# Fitting a nanobody to a Microbacterium nuclease

How can a binder cover a surface that is partly oily and partly charged? This site on a Microbacterium nuclease mixes hydrophobic residues with acidic and basic ones, and burying the first kind pays only if the second still find water or a partner. The binder is a nanobody of 126 residues. All structures here are predicted, and every change in binding is a computer's estimate, never a measurement.

Target sequence: MSDNVIREVLPMQRAVVSAWPSAWIDALAMCADADGVALVTLAGERILLDARVRLGAGEPVAFHPVAEVLAVGGELIRARRR

Starting nanobody: EVQLVESGGGLVQAGDSLRLSCTASGRTLSNYLTAWFRQAPGKEREFVSVINLSSGYTDYADSVRGRFSISADSAKNTVYLQMNSLKPEDTAVYYCAVLVRPIAEGEIPPPSEVHWGQGTQVTVSS

Residues are numbered sequentially along each chain, without an antibody numbering scheme. Each step mutates the working design, meaning the best nanobody so far, and is compared with it.

## 1. Y57→T + I108→H

Problem: Binder Y57, in CDR2, lies against target V40 and G44, while I108, in CDR3, has no steady contact. What happens with threonine and histidine in their places?

Solution: The pair is predicted to be harmful and is dropped. The variant has no reliable docking position, so its contacts cannot be read. Losing the broad tyrosine ring is a plausible cause, but the two effects cannot be separated.

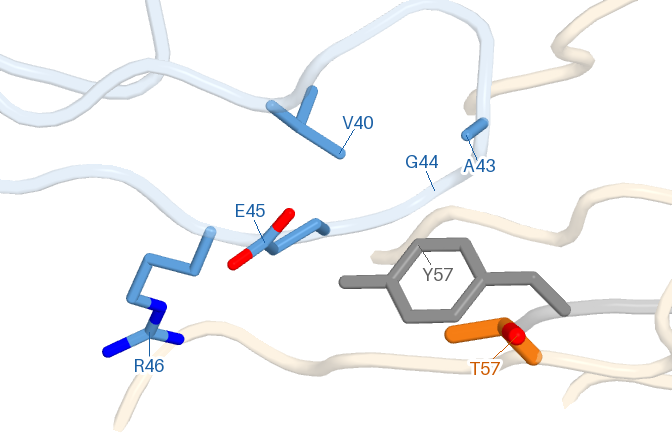
Y57→T near target V40 and A43 to R46, with the old side chain gray, the new one orange and the target's residues blue. Each close-up shows one of several predicted models, with close polar atoms joined by dashes; some don't hold up in repeat predictions, and the text doesn't count them.

## 2. L99→S

Problem: Binder L99, in CDR3, rests on target D26, A27, L28 and P60. How does a small, polar serine fare here?

Solution: It scores far below the working design, and leucine stays. The model cannot place the variant with confidence. Serine probably leaves a hydrophobic patch uncovered, and its hydroxyl offers little to a leucine or a proline.

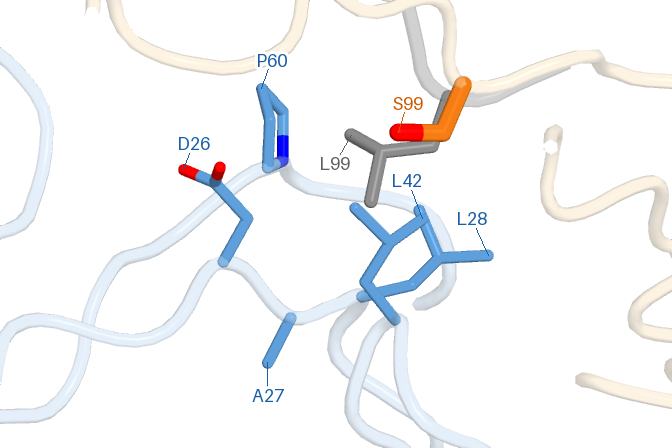
L99→S, with the variant laid onto the earlier design's pose, near target D26, A27, L28, L42 and P60.

## 3. Y57→K

Problem: What if binder Y57, with its ring over target V40 and G44, becomes lysine?

Solution: This mutation is predicted to be harmful and is discarded. Again the docking is uncertain. As in step 1, the aromatic ring is gone, which suggests that this stretch of strand prefers a flat face to a small or flexible polar side chain.

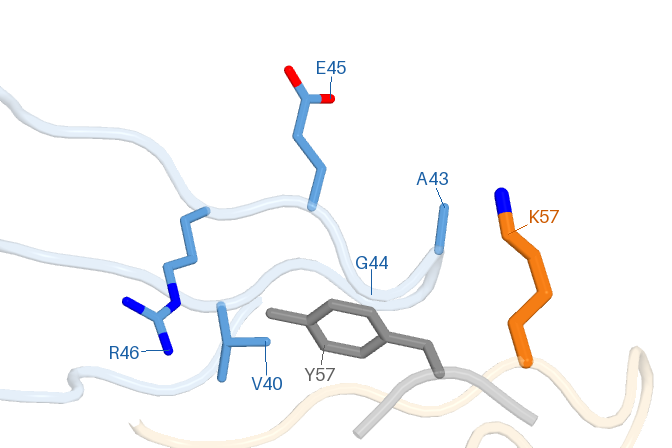
Y57→K beside target V40, A43, G44, E45 and R46.

## 4. P102→A

Problem: Binder P102, in CDR3, makes no consistent contact with the target. Does exchanging it for alanine matter?

Solution: The variant scores above the start and becomes the working design. A102 only grazes target D26, but binder R101 now meets target L42, and binder E107 meets target S18. Proline restricts the backbone, so removing it may let the loop settle more closely.

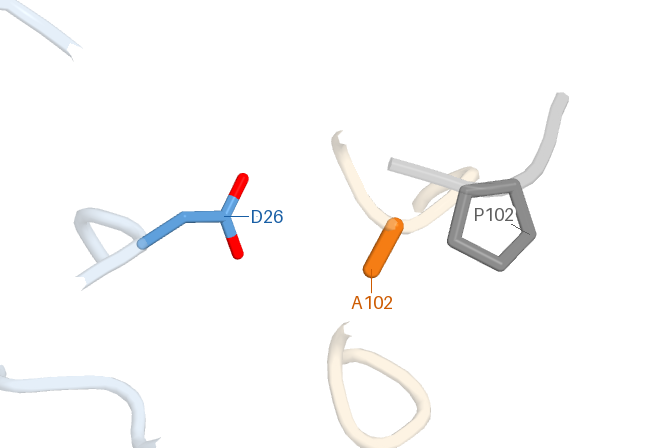
P102→A near target D26, with the old binder laid onto the new pose.

## 5. A104→R

Problem: Binder A104, also in CDR3, has no steady partner. What does a long, positive arginine do there?

Solution: Arginine is predicted to be helpful and is carried forward. It lies against target W24 and forms a salt bridge with target D26, although binder L33 loses touch with target L28. The likely advantage is that one side chain suits both an aromatic ring and a neighboring acid.

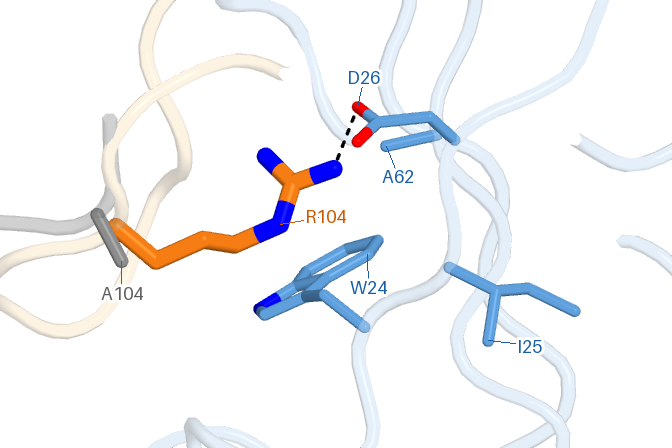
A104→R among target W24, I25, D26 and A62.

## 6. L33→K + L99→F

Problem: Binder L33, in CDR1, touches target V40 and L42, and binder L99 now covers target D26, A27, L28 and L42. How do lysine and phenylalanine compare?

Solution: Together they score far below the working design, so both leucines remain. No dependable complex emerges. Lysine may bring a charge into an oily patch, and phenylalanine may fit poorly, but this step cannot assign the blame.

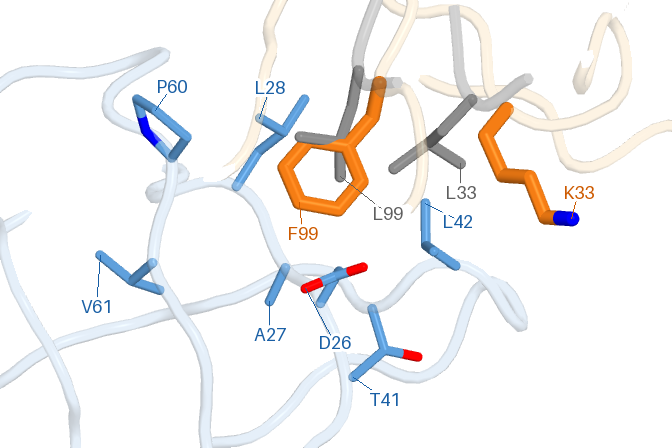
L33→K + L99→F with target D26, A27, L28, T41, L42, P60 and V61.

## 7. S112→H

Problem: Binder S112, in CDR3, sits against target D26 and hydrogen-bonds to it. What follows from a larger histidine?

Solution: The mutation is predicted to be harmful and is set aside. H112 touches target D26, P60 and V61, trading the bond to D26 for one to the V61 backbone. The wider contact does not explain the result, though the ring may crowd the loop.

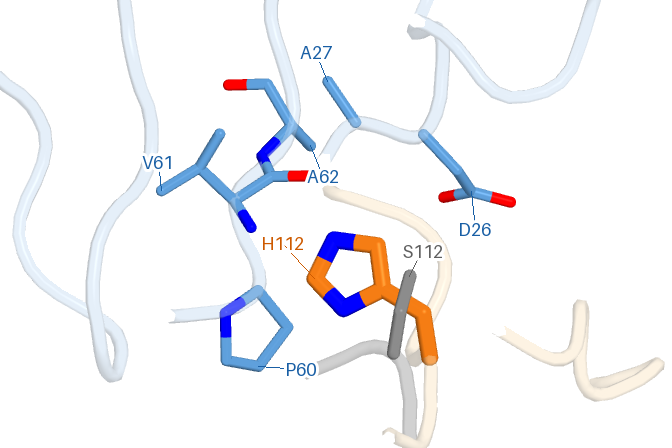
S112→H near target D26, A27, P60, V61 and A62.

## 8. R101→P + S112→G

Problem: In CDR3, binder R101 leans on target L42, and S112 bonds to target D26. What do proline and glycine make of these positions?

Solution: This pair scores above the working design and replaces it. P101 keeps the L42 contact, G112 bonds to D26 through its backbone, and binder P111 gains contact with target P60. Proline plausibly suits a hydrophobic neighbor, and glycine may let the loop approach closely, but neither can be credited alone.

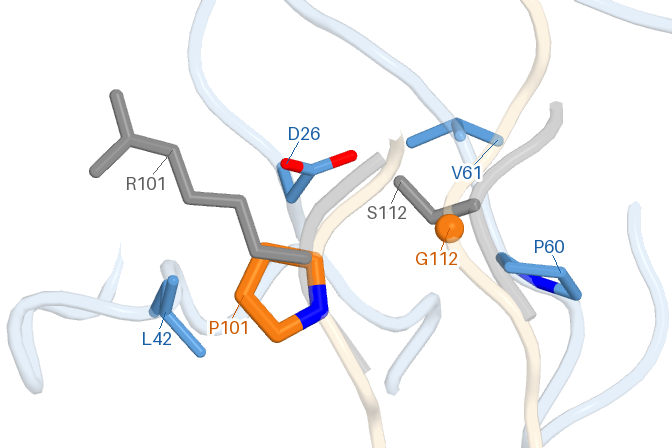
R101→P + S112→G with target D26, L42, P60 and V61.

## 9. N52→K + L53→I

Problem: In CDR2, binder N52 hydrogen-bonds to the backbone of target L42, while L53 has no regular contact. What is the effect of lysine and isoleucine?

Solution: The combination is predicted to be helpful, and both mutations are kept. K52 retains the backbone bond, and I53 still has no steady partner. In CDR3, binder P101 gains target D26, R104 bonds to the target W24 backbone, and A102 loses a backbone bond to D26. The benefit may be indirect, since the mutated positions gain no contacts.

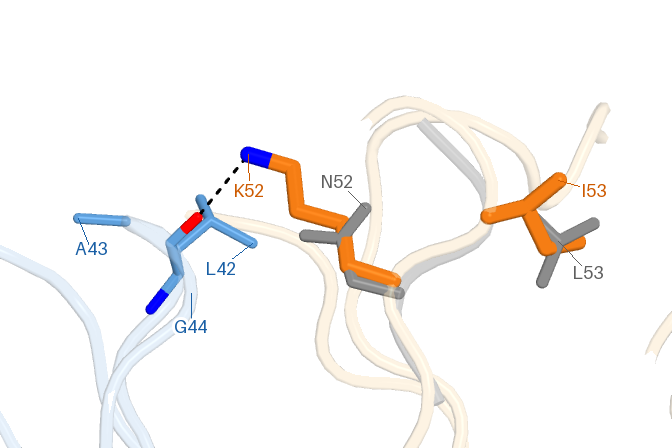
N52→K + L53→I near target L42, A43 and G44.

## 10. L99→Y + R104→L

Problem: Binder L99 covers target D26, A27 and L28. Binder R104 lies on target W24, bonds to its backbone and pairs with D26. How do tyrosine and leucine perform instead?

Solution: They score below the working design and are not adopted. Y99 reaches target P60 and hydrogen-bonds to D26 and the A27 backbone. L104 touches target W24, I25 and D26, but makes neither the salt bridge nor the backbone bond. Those losses may outweigh the gains, or a ring at position 99 may be awkward.

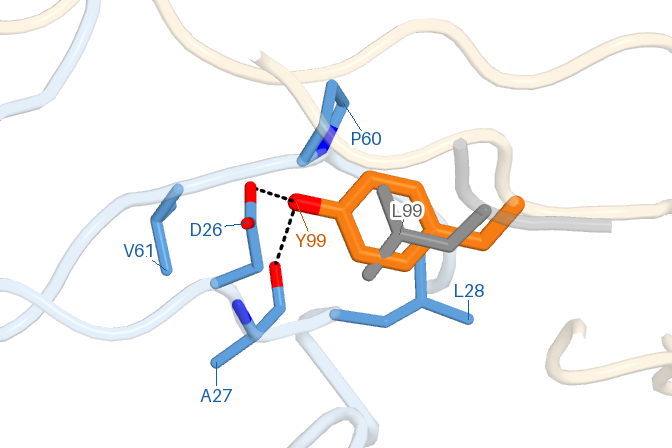
L99→Y among target D26, A27, L28, P60 and V61.

## 11. Y57→F + E107→G

Problem: Binder Y57 now lies along target G44 and E45 and bonds to the backbone of E45 and R46. Binder E107 touches and hydrogen-bonds to target S18. What changes with phenylalanine and glycine?

Solution: The pair is predicted to be harmless but no improvement, so the working design stands. F57 covers target V40, G44 and E45 without the hydrogen bonds, and G107 has no steady contact. With steps 1 and 3, this suggests that the ring matters more than its hydroxyl. The S18 contact also looks dispensable, unless the two effects cancel.

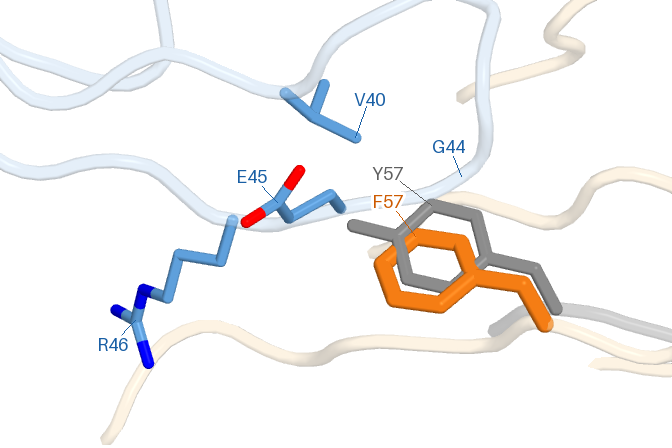
Y57→F beside target V40, G44, E45 and R46.

## 12. N31→D

Problem: Binder N31, in CDR1, just brushes target L42. Does a negative charge make a difference?

Solution: Aspartate scores level with the working design and is not kept. It brushes L42 just as lightly, and its charge probably stays in water at the edge of the interface.

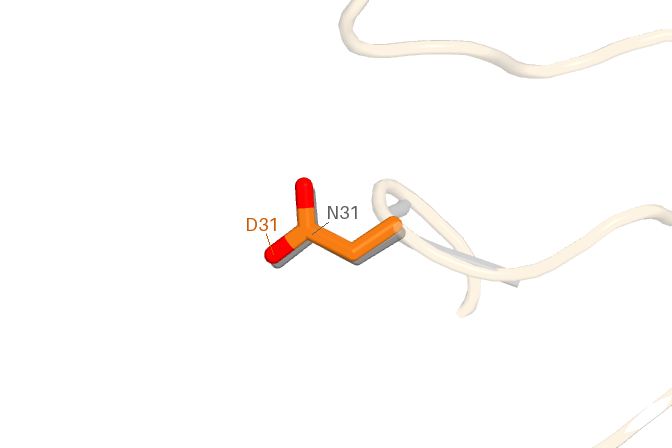
N31→D, with no target residue close enough to be drawn.

## 13. L33→S

Problem: Binder L33 nestles against target V40, T41 and L42. What happens when it becomes serine?

Solution: The change is predicted to be very harmful, and leucine is retained. S33 loses V40 and hardly reaches T41 and L42. Binder F37 and L99 pick up target L28 and L42, respectively, without making up the loss. Position 33 appears to need hydrophobic bulk, which also fits the result with lysine in step 6.

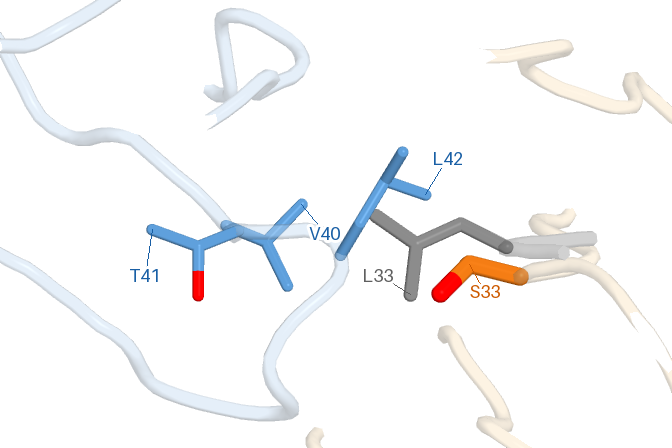
L33→S facing target V40, T41 and L42.

## 14. K52→M + V114→H

Problem: Binder K52 bonds to the target L42 backbone, and V114, in CDR3, rests on target L28 and P60. How do methionine and histidine fare?

Solution: The variant scores below the working design and is dropped. M52 touches target L42 and G44 but cannot make the side-chain hydrogen bond. H114 keeps valine's contacts and bonds to the target G58 backbone, while the binder framework's F37 and R45 lose their contacts with target A57. Either the missing bond at 52 or a larger, polar residue at 114 could be responsible.

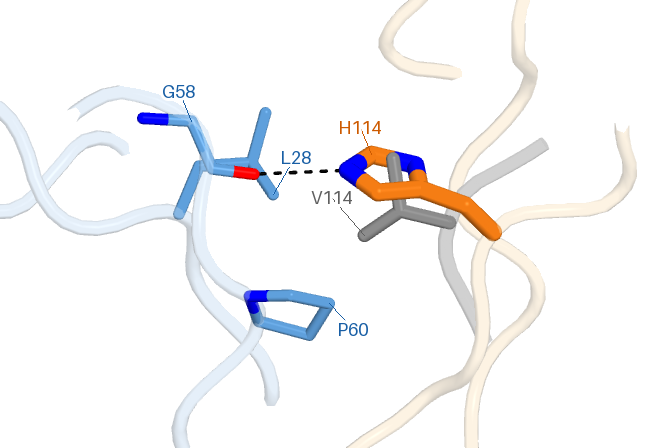
V114→H near target L28, G58 and P60.

## 15. V50→W

Problem: Binder V50, in CDR2, touches target V40. What does a much larger tryptophan do here?

Solution: Tryptophan is predicted to be harmful, so valine stays. W50 reaches target G44 as well as V40, but binder L33 shifts from target T41 and L42 to L28, and binder Y57 loses its packing against target E45. The large ring seems to displace neighbors that were already well seated.

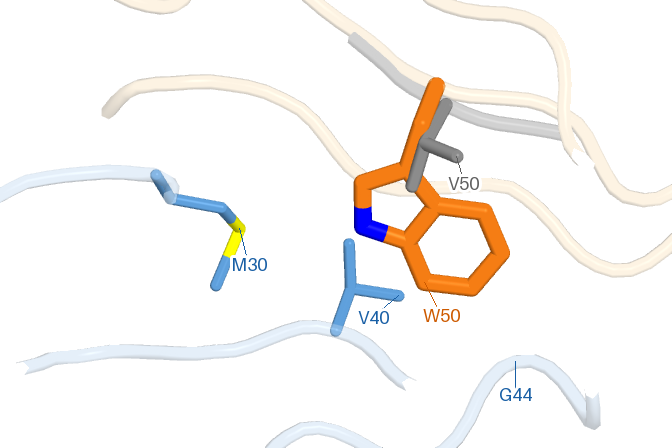
V50→W among target M30, V40 and G44.

## 16. Y32→A

Problem: Binder Y32, in CDR1, makes only glancing contact with target L42. What comes of trimming it to alanine?

Solution: The mutation is predicted to be harmless, with no gain, and is not carried forward. A32 has no steady contact, and small shifts elsewhere appear to balance out. This ring probably contributes little to the interface.

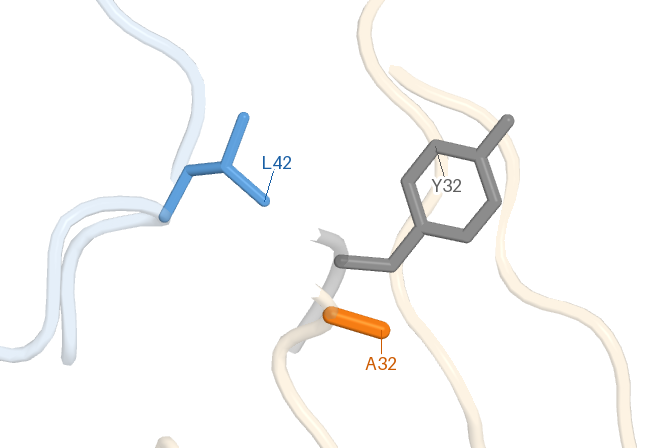
Y32→A near target L42.

## What does this target want from a binder?

The best design is the one from step 9, carrying N52→K + L53→I + R101→P + P102→A + A104→R + S112→G. It scores far above the start, and its interface is modelled with confidence.

Final nanobody: EVQLVESGGGLVQAGDSLRLSCTASGRTLSNYLTAWFRQAPGKEREFVSVIKISSGYTDYADSVRGRFSISADSAKNTVYLQMNSLKPEDTAVYYCAVLVPAIREGEIPPPGEVHWGQGTQVTVSS

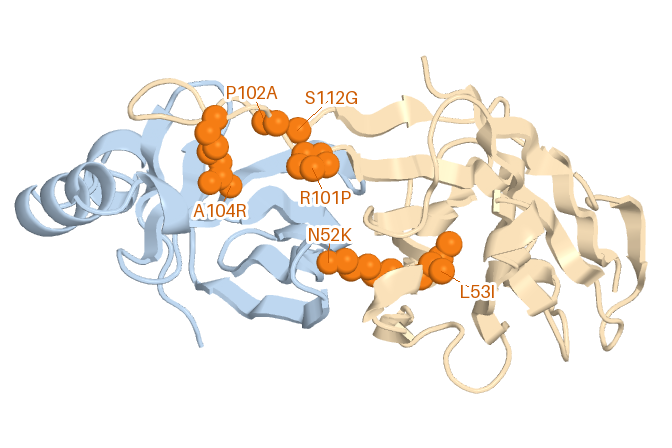
The whole final complex, with the target pale blue, the binder pale orange and the side chains that differ from the start as orange spheres.

The predictions favor a hydrophobic center built on binder L33, against target V40, T41 and L42, and binder L99, against target D26, A27 and L28. Serine at either position is very costly, and neither variant with a ring at 99 matches leucine, though both carry a second mutation. Beside this center, the predictions favor a compact valine at binder position 50 and an aromatic ring at 57, over target G44 and E45.

In CDR3, they favor arginine at 104 to meet target W24 and D26, alanine over proline at 102, and proline at 101 together with glycine at 112. More tentatively, they favor a hydrogen-bond donor at 52 for the target L42 backbone and valine at 114. Binder F37, F47 and W116 contact target A57, M30 and G58, and binder D59 pairs with target R46, but these positions are untested. Binder positions 31, 32 and perhaps 107 look tolerant.

The changes to avoid are shrinking the central leucines, removing the ring at 57, and adding bulk at 50 or 112, where touching more of the target comes with weaker predicted binding.